Side-chain preferences in a minibinder against a SnoaL-like domain-containing protein

The target is a SnoaL-like domain-containing protein.

Target sequence: MTTREVVEKFLGLLAAGDPDAVAELFADEIDWYVPGSPQLPWTGRRTTSAEVADYLRVLGENIVPEKNVDHVEALVVDGDRAVLLGEFSRVARSTGRSYQMPVALHFQVTDGEITKLYLYEDTLKVAQAYAE

Starting binder: GVLREVTLTLKDGSELVVEEYEDYFLIIYKFTDGSIYFKRTDKEDVDVEDFANEFKKYLENGEVDLDDPNTAYDVKYKIIEKLLNQ

The two are predicted to dock like this:
Amino acid sequence: MTTREVVEKFLGLLAAGDPDAVAELFADEIDWYVPGSPQLPWTGRRTTSAEVADYLRVLGENIVPEKNVDHVEALVVDGDRAVLLGEFSRVARSTGRSYQMPVALHFQVTDGEITKLYLYEDTLKVAQAYAE
Amino acid sequence: GVLREVTLTLKDGSELVVEEYEDYFLIIYKFTDGSIYFKRTDKEDVDVEDFANEFKKYLENGEVDLDDPNTAYDVKYKIIEKLLNQ
């Protein structure tokens, strides 16, 4: 698969809510970063594909998946790098608050597998959505 | 996995894909400029083809003129509002 095809498959599987299928797109060793409050259980760095599935399960437990909206405005590909530009909308399960913001996802794809994923988003908005 | 998939083309050439899963429908809307929306919705007691056709009618109805290329930004904005309010 090309870099574009891998990232497009990632988007579809992510939207379908299949953590194990998403994790299968990743190399065994990865460079992963989701920024945000350390009090939120899904933020931080991860180094293995198994941890990707764990991230998605933990995040899924903390949102209302039926209310997810993903908007992909553009997917910019240059060789083995890709940047997804868009907007994600979520509802925090614990508080019922919705949050939405512009996002970017920086991917590195090597030999048809994702080796890097960095999320860029408004971490203050996310933390405030979960504040009690 | 996906049980069934329906693809419809709207008047402006945009594409509506509805994927049926066991407990929900996944709505995938592809604008002509290449942007895409993904949204889940609760699976009502309707056939996926009927849902897709009714949703296409919903997206095409009302205040939005999908045939007018000079209103492309306004059309996109109105479709986004309908997607978010469904």

All structures and binding effects described here come from computation, not from experiment.

Design 1. The first mutation is Y24I, in strand 3 of the binder, where Tyr24 hydrogen bonds to the backbone of target Ala16. The change is predicted to be beneficial and becomes the running best. Ile24 rests against that same alanine, and binder Leu26 gains a contact with target Gly12. These small residues leave an open patch on a target helix, which probably rewards nonpolar packing more than a hydrogen bond that competes with water.

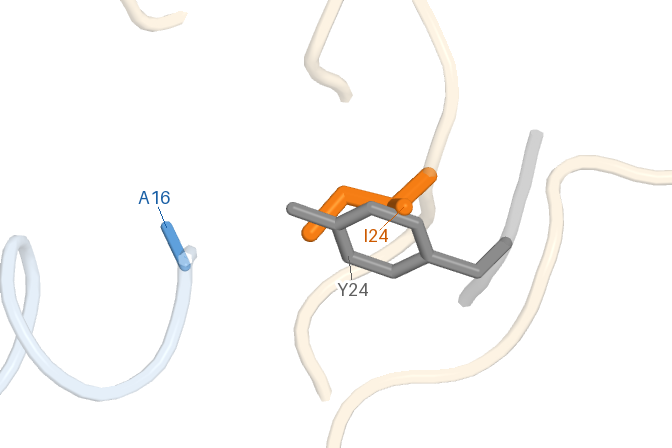
Y24I beside target Ala16, with the old side chain in gray, the new one in orange and the target in blue. Dashes in these pictures mark polar contacts in a single prediction; a bond that most other predictions lack is treated as absent in the text.

Design 2. Y77K replaces a tyrosine in binder helix 2 that has no consistent contact with the target. The computed effect is neutral, so the mutation is not kept. Lys77 finds no lasting partner either. Elsewhere, binder Lys39 gains a hydrogen bond to the backbone of target Asn68, while binder Leu84 leaves target Val69.

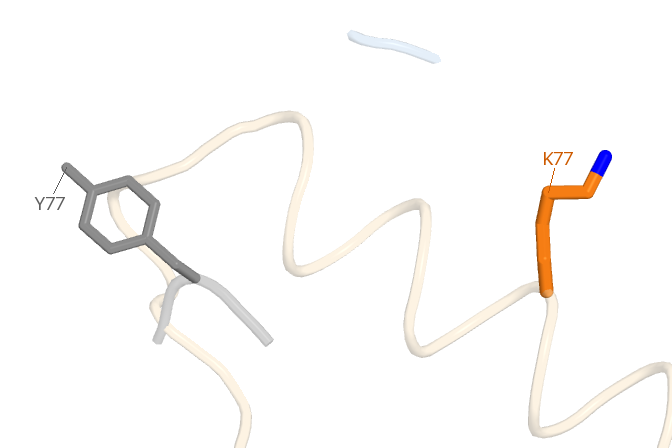
Y77K, with the old binder overlaid on the new pose and no target residue near enough to draw.

Design 3. F38W enlarges a side chain in binder strand 4. Phe38 lies against target Leu11, Ala15, Asp70 and Val72, and its backbone pairs with that of Asp70. This is computed to be strongly unfavorable and is dropped. The binder can no longer be placed reliably, so there are no new contacts to interpret. The double ring may fit poorly between the target's helix and strand.

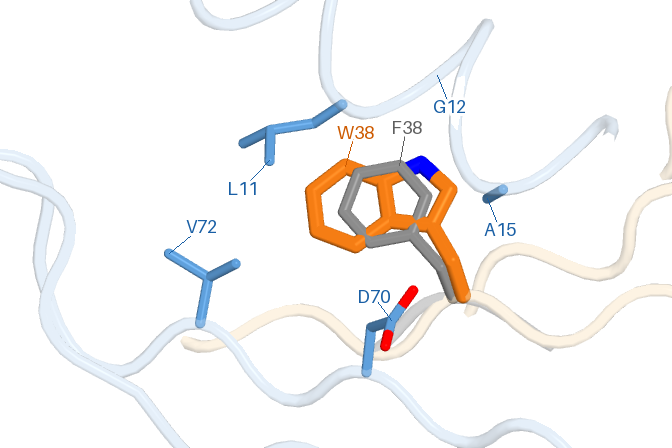
F38W among target Leu11, Gly12, Ala15, Asp70 and Val72.

Design 4. G1M adds a side chain at the binder's N-terminus, where Gly1 only grazes target Asp18. It is predicted to be neutral, and design 1 remains the running best. Met1 is just as peripheral as the glycine. Other contacts shift, with binder Pro69 meeting target Val69 and binder Tyr73 meeting target Lys67, for example, but they bring no net benefit.

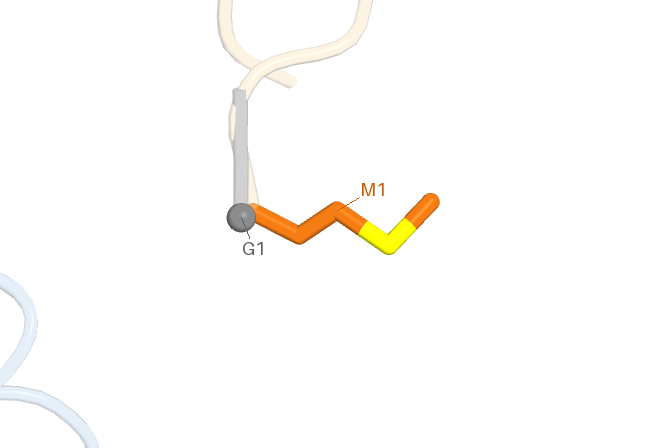
G1M, with no target residue within drawing distance.

Design 5. R40V shortens a residue in binder strand 4 that leans on target Pro65 and Glu66. The mutation is predicted to be deleterious and is left behind. Val40 makes only glancing contact with those two residues and with target Ala15 and Ala16, and binder Leu84 loses target Val69. Valine is probably too short to fill the space between these two parts of the target.

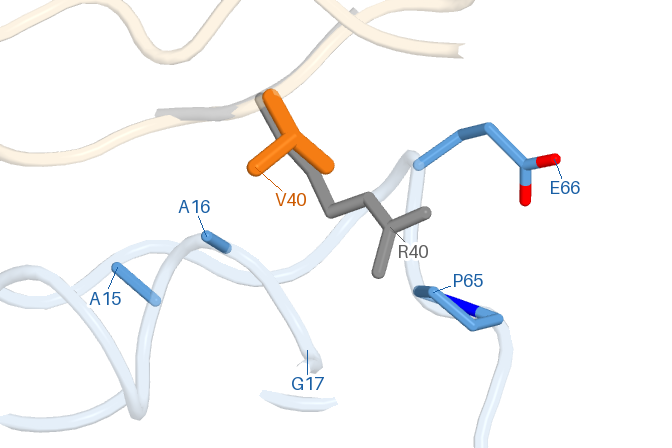
R40V with target Ala15, Ala16, Gly17, Pro65 and Glu66.

Design 6. Y21H, S35F and F38L come together. In the running best, binder loop residue Tyr21 touches target Ala16, binder Ser35 skims target His71, Val72 and Glu73, and binder Phe38 occupies the site by target Leu11 and Ala15. The combination is computed to be unfavorable and is not retained. It yields no trustworthy binding geometry, and this design alone cannot show which mutation is responsible.

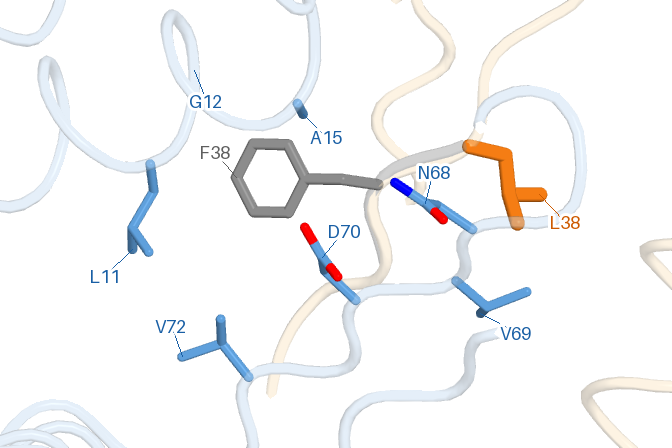
F38L, one of the three mutations, with target residues including Leu11, Ala15, Asp70 and Val72.

Design 7. F38L now appears alone, replacing the ring that contacts target Leu11, Ala15, Asp70 and Val72. It is predicted to be strongly beneficial and joins Y24I in the running best. Leu38 keeps the first three contacts and the backbone pairing but loses Val72, and binder Leu84 comes off target Val69. These contacts do not explain the gain, though leucine may settle more easily into this version of the interface. The loss in design 6 evidently involves Y21H, S35F or their interplay with Leu38.

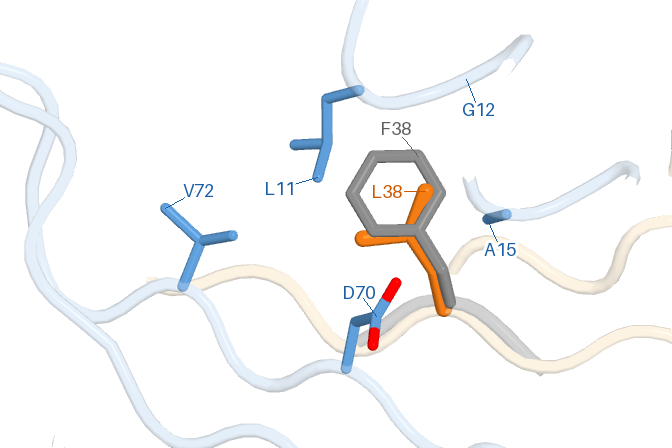
F38L with target Leu11, Gly12, Ala15, Asp70 and Val72.

Design 8. L38E puts a carboxylate where binder Leu38 meets target Leu11, Ala15 and Asp70. The computed result is highly unfavorable, and leucine stays. No dependable pose emerges. A likely cause is the cost of stripping water from a charge in a largely nonpolar site, made worse by the like charge of target Asp70.

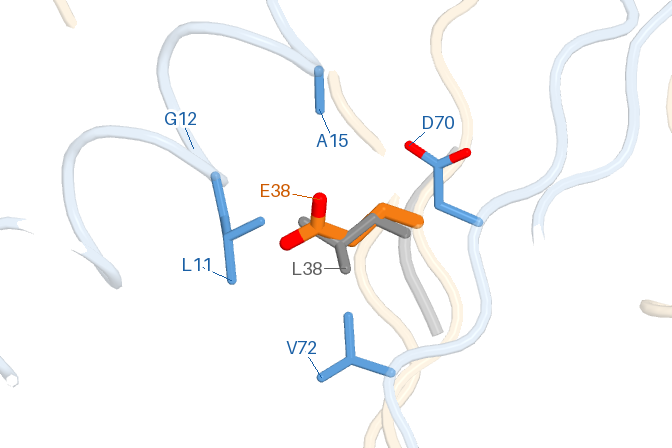
L38E surrounded by target Leu11, Gly12, Ala15, Asp70 and Val72.

Design 9. K39M changes the next residue along binder strand 4, whose lysine hydrogen bonds to the backbone of target Glu66 and Asn68. This is computed to be strongly favorable and is carried forward. Met39 itself only brushes target Asn68. However, binder Ile36 now packs against target Val72 and binder Pro69 against target Lys67, while binder Asp67 approaches the like charge of target Glu87. The benefit may come from better seating of the whole binder once the lysine's charge is gone.

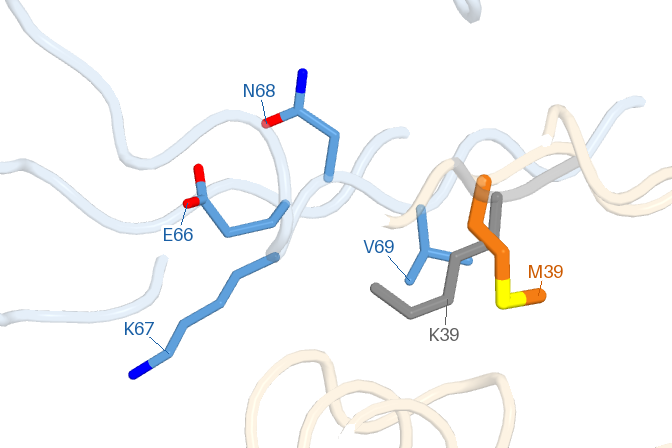
K39M alongside target Glu66, Lys67, Asn68 and Val69.

Design 10. N70F swaps an amide for an aromatic ring in binder helix 2, where Asn70 hydrogen bonds to target Lys67. The predicted effect is deleterious, so design 9 remains the running best. Phe70 has no stable target contact, and its neighbor Pro69 loses its hold on target Lys67 and Val91. The asparagine's hydrogen bond probably helps hold this end of the helix against the target.

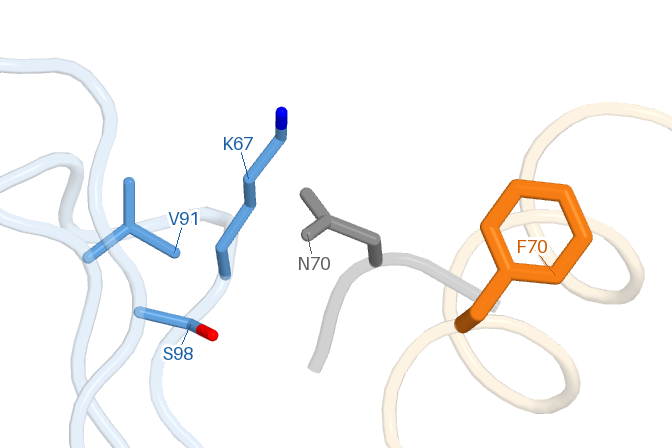
N70F near target Lys67, Val91 and Ser98.

Design 11. D67E lengthens an acidic binder loop residue that sits close to target Glu87. The mutation is computed to make no real difference and is not adopted. Glu67 gains a hydrogen bond to target Gln100 involving the backbone, but it remains near Glu87. Since the charge is unchanged, any repulsion presumably persists.

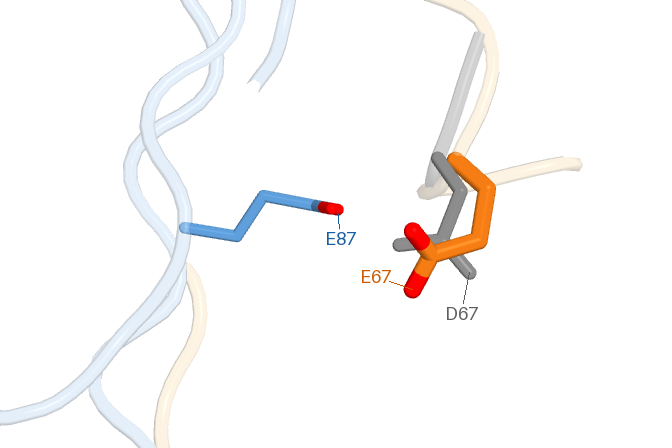
D67E next to target Glu87.

Design 12. R40L replaces binder Arg40, which now contacts target Ala16 and Pro65 and hydrogen bonds to the Ala16 backbone. The prediction is neutral, and arginine is retained. Leu40 gives up the hydrogen bond but packs against target Ala16, Pro65 and Glu66, while binder Pro69 loses target Val91. Taken with R40V, this suggests that reach matters more than positive charge at position 40.

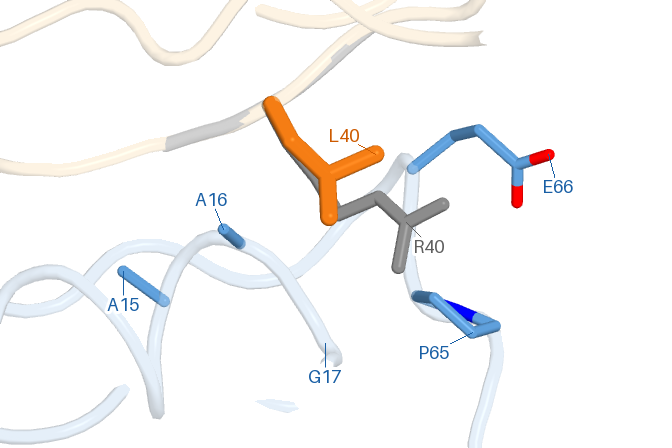
R40L with target Ala15, Ala16, Gly17, Pro65 and Glu66.

Design 13. Y21R, K76Y and Y77K are combined. Beforehand, binder Tyr21 rests on target Ala16, while in binder helix 2 Lys76 hydrogen bonds to the backbone of target Glu66 and Tyr77 has no regular partner. The set is predicted to be beneficial, and all three enter the running best. Arg21 keeps the Ala16 contact, Tyr76 hardly reaches Glu66, and Lys77 forms a salt bridge with that glutamate. Binder Thr41 and Asp42 also gain hydrogen bonds with it, and binder Met39 settles onto target Val69. The polar network around Glu66 is a plausible reason, but no single mutation can take the credit, and Y77K alone is neutral in the earlier background of design 2.

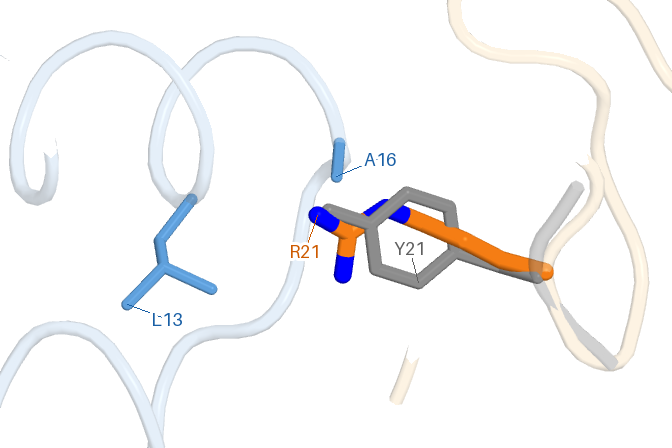
Y21R, one of the three mutations, with target Leu13 and Ala16.

Design 14. E19Q removes a charge from binder strand 2, at a residue with no persistent target contact. It is predicted to be neutral and is set aside. Gln19 also stays clear of the target, which probably explains the lack of effect.

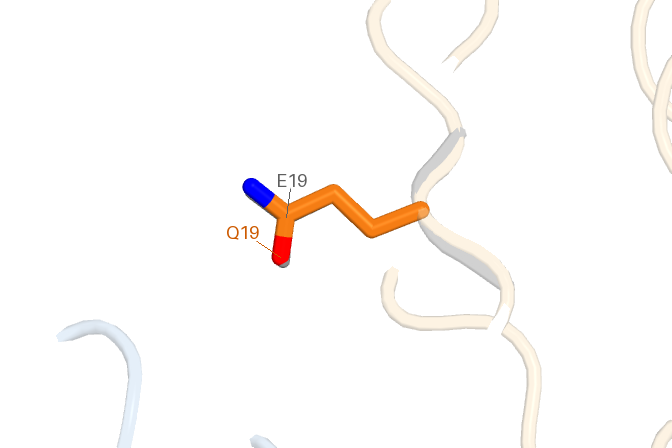
E19Q, with no target residue close enough to show.

Design 15. R21M, L26T and S35T are made together. Binder Arg21 touches target Ala16, Leu26 in binder strand 3 covers target Gly12, Ala15 and Ala16, and binder Ser35 meets target Glu73. This design is computed to be strongly unfavorable, leaving the running best unchanged. Met21 and Thr35 preserve the old contacts, but Thr26 loses Gly12 and scarcely reaches the two alanines. Binder Ile36 also stops packing against target Val72, and binder Thr41 and Asp42 lose their hydrogen bonds to target Glu66. The shorter, more polar Thr26 is the leading suspect, although it is not tested alone.

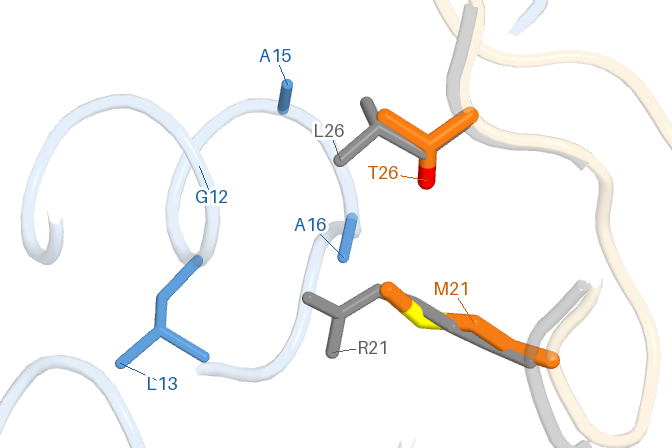
L26T and R21M facing target Gly12, Leu13, Ala15 and Ala16.

Design 16. L38Y returns a ring to binder position 38, where leucine currently contacts target Ala15 and Asp70. The computed outcome is essentially unchanged, so Leu38 stays. Tyr38 keeps those contacts and the backbone pairing and adds target Leu11, Gly12 and Val72, while binder Ile36 loses its packing against Val72. Extra contacts therefore need not help. A single ring is tolerated in this background, so size alone seems unlikely to explain leucine's earlier advantage over phenylalanine.

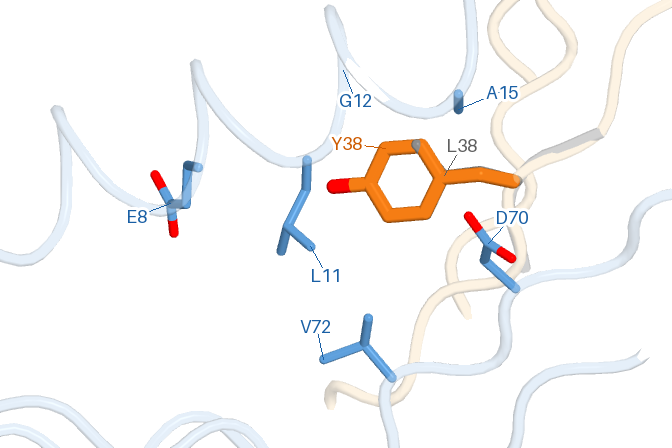
L38Y among target Glu8, Leu11, Gly12, Ala15, Asp70 and Val72.

Design 17. L26W, L38K and L66P replace three binder leucines. Leu26 covers target Gly12, Ala15 and Ala16, Leu38 contacts target Ala15 and Asp70, and Leu66, in a loop, lightly touches target Val69 and Gln100. Together they are predicted to be severely deleterious, and none is kept. The modelled complex is too uncertain to read. Crowding by tryptophan, burial of the lysine's charge or a loop distorted by proline could each contribute.

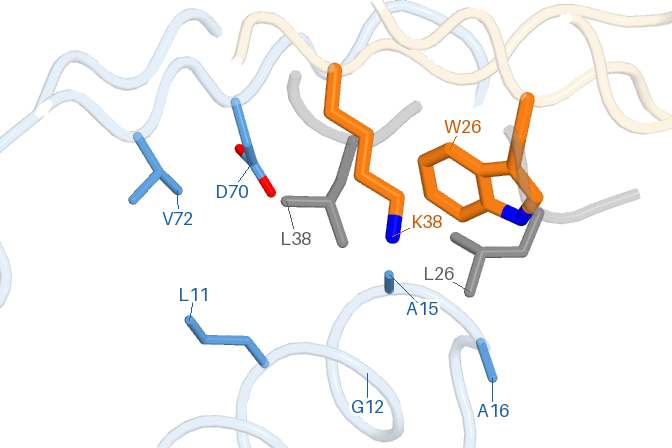
L38K and L26W with target Leu11, Gly12, Ala15, Ala16, Asp70 and Val72.

Design 18. M39I introduces a beta-branched side chain where binder Met39 lies against target Val69. It is computed to be unfavorable, and methionine remains. Ile39 still contacts Val69, and binder Arg40 gains a backbone pairing with target Asn68. However, binder Leu26, Ile36 and Arg40 lose their packing against target Gly12, Val72 and Ala16, respectively. The stiffer isoleucine may shift the strand at the expense of surrounding contacts.

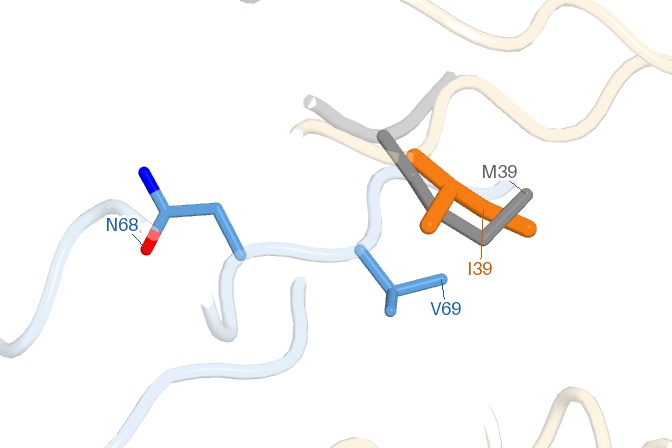
M39I beside target Asn68 and Val69.

Design 19. R21W places a large aromatic in the binder loop where Arg21 touches target Ala16. The mutation is predicted to be neutral, and the running best stands. Trp21 reaches target Leu13 as well as Ala16, with no evident benefit, which suggests a fairly permissive position.

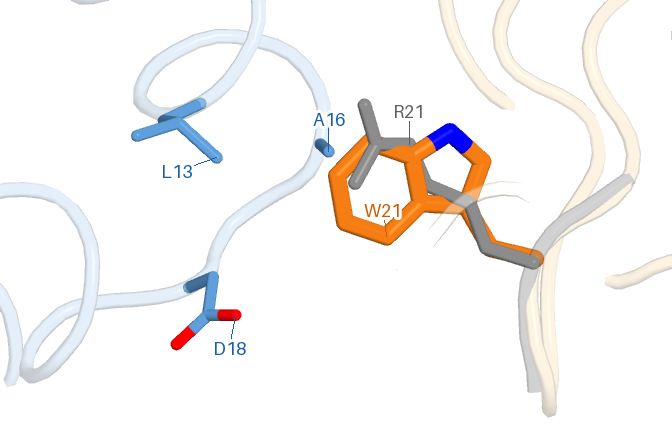
R21W with target Leu13, Ala16 and Asp18.

The best design overall is design 13, which carries Y21R, Y24I, F38L, K39M, K76Y and Y77K. It is predicted to be far more favorable than the starting binder, and its interface is modelled with confidence.

Final binder: GVLREVTLTLKDGSELVVEEREDIFLIIYKFTDGSIYLMRTDKEDVDVEDFANEFKKYLENGEVDLDDPNTAYDVYKKIIEKLLNQ

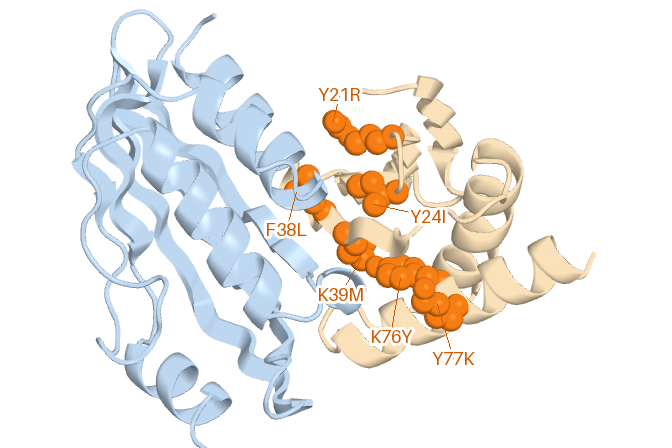
The final complex, with the target in pale blue, the binder in pale orange and side chains that differ from the start as orange spheres.

The predictions favor a binder whose strand 4 pairs with a target strand, through backbone hydrogen bonds from binder Ile36 to target Val72 and from binder Leu38 to target Asp70. Along that binder strand, position 38 needs an uncharged side chain that packs well: leucine far outperforms phenylalanine, and tyrosine matches leucine in a later background. Position 39 prefers flexible, nonpolar methionine to lysine or isoleucine. Position 40 appears to need the reach of arginine or leucine.

Beside the paired strands, the predictions favor aliphatic cover for target Gly12, Ala15 and Ala16, supplied by binder Ile24 and Leu26. Target Glu66 and Lys67 suit polar partners, with binder Asn70 bonding to the lysine and binder Thr41, Asp42 and Lys77 gathered around the glutamate, although support for that network comes only from a combined change.

The clearest things to avoid in the binder are tryptophan or glutamate at 38, valine at 40 and phenylalanine at 70. Lysine at 38 and threonine or tryptophan at 26 are also suspect, but appear only alongside other mutations. The single changes at binder positions 1, 19, 21 and 67 leave predicted binding about where it was.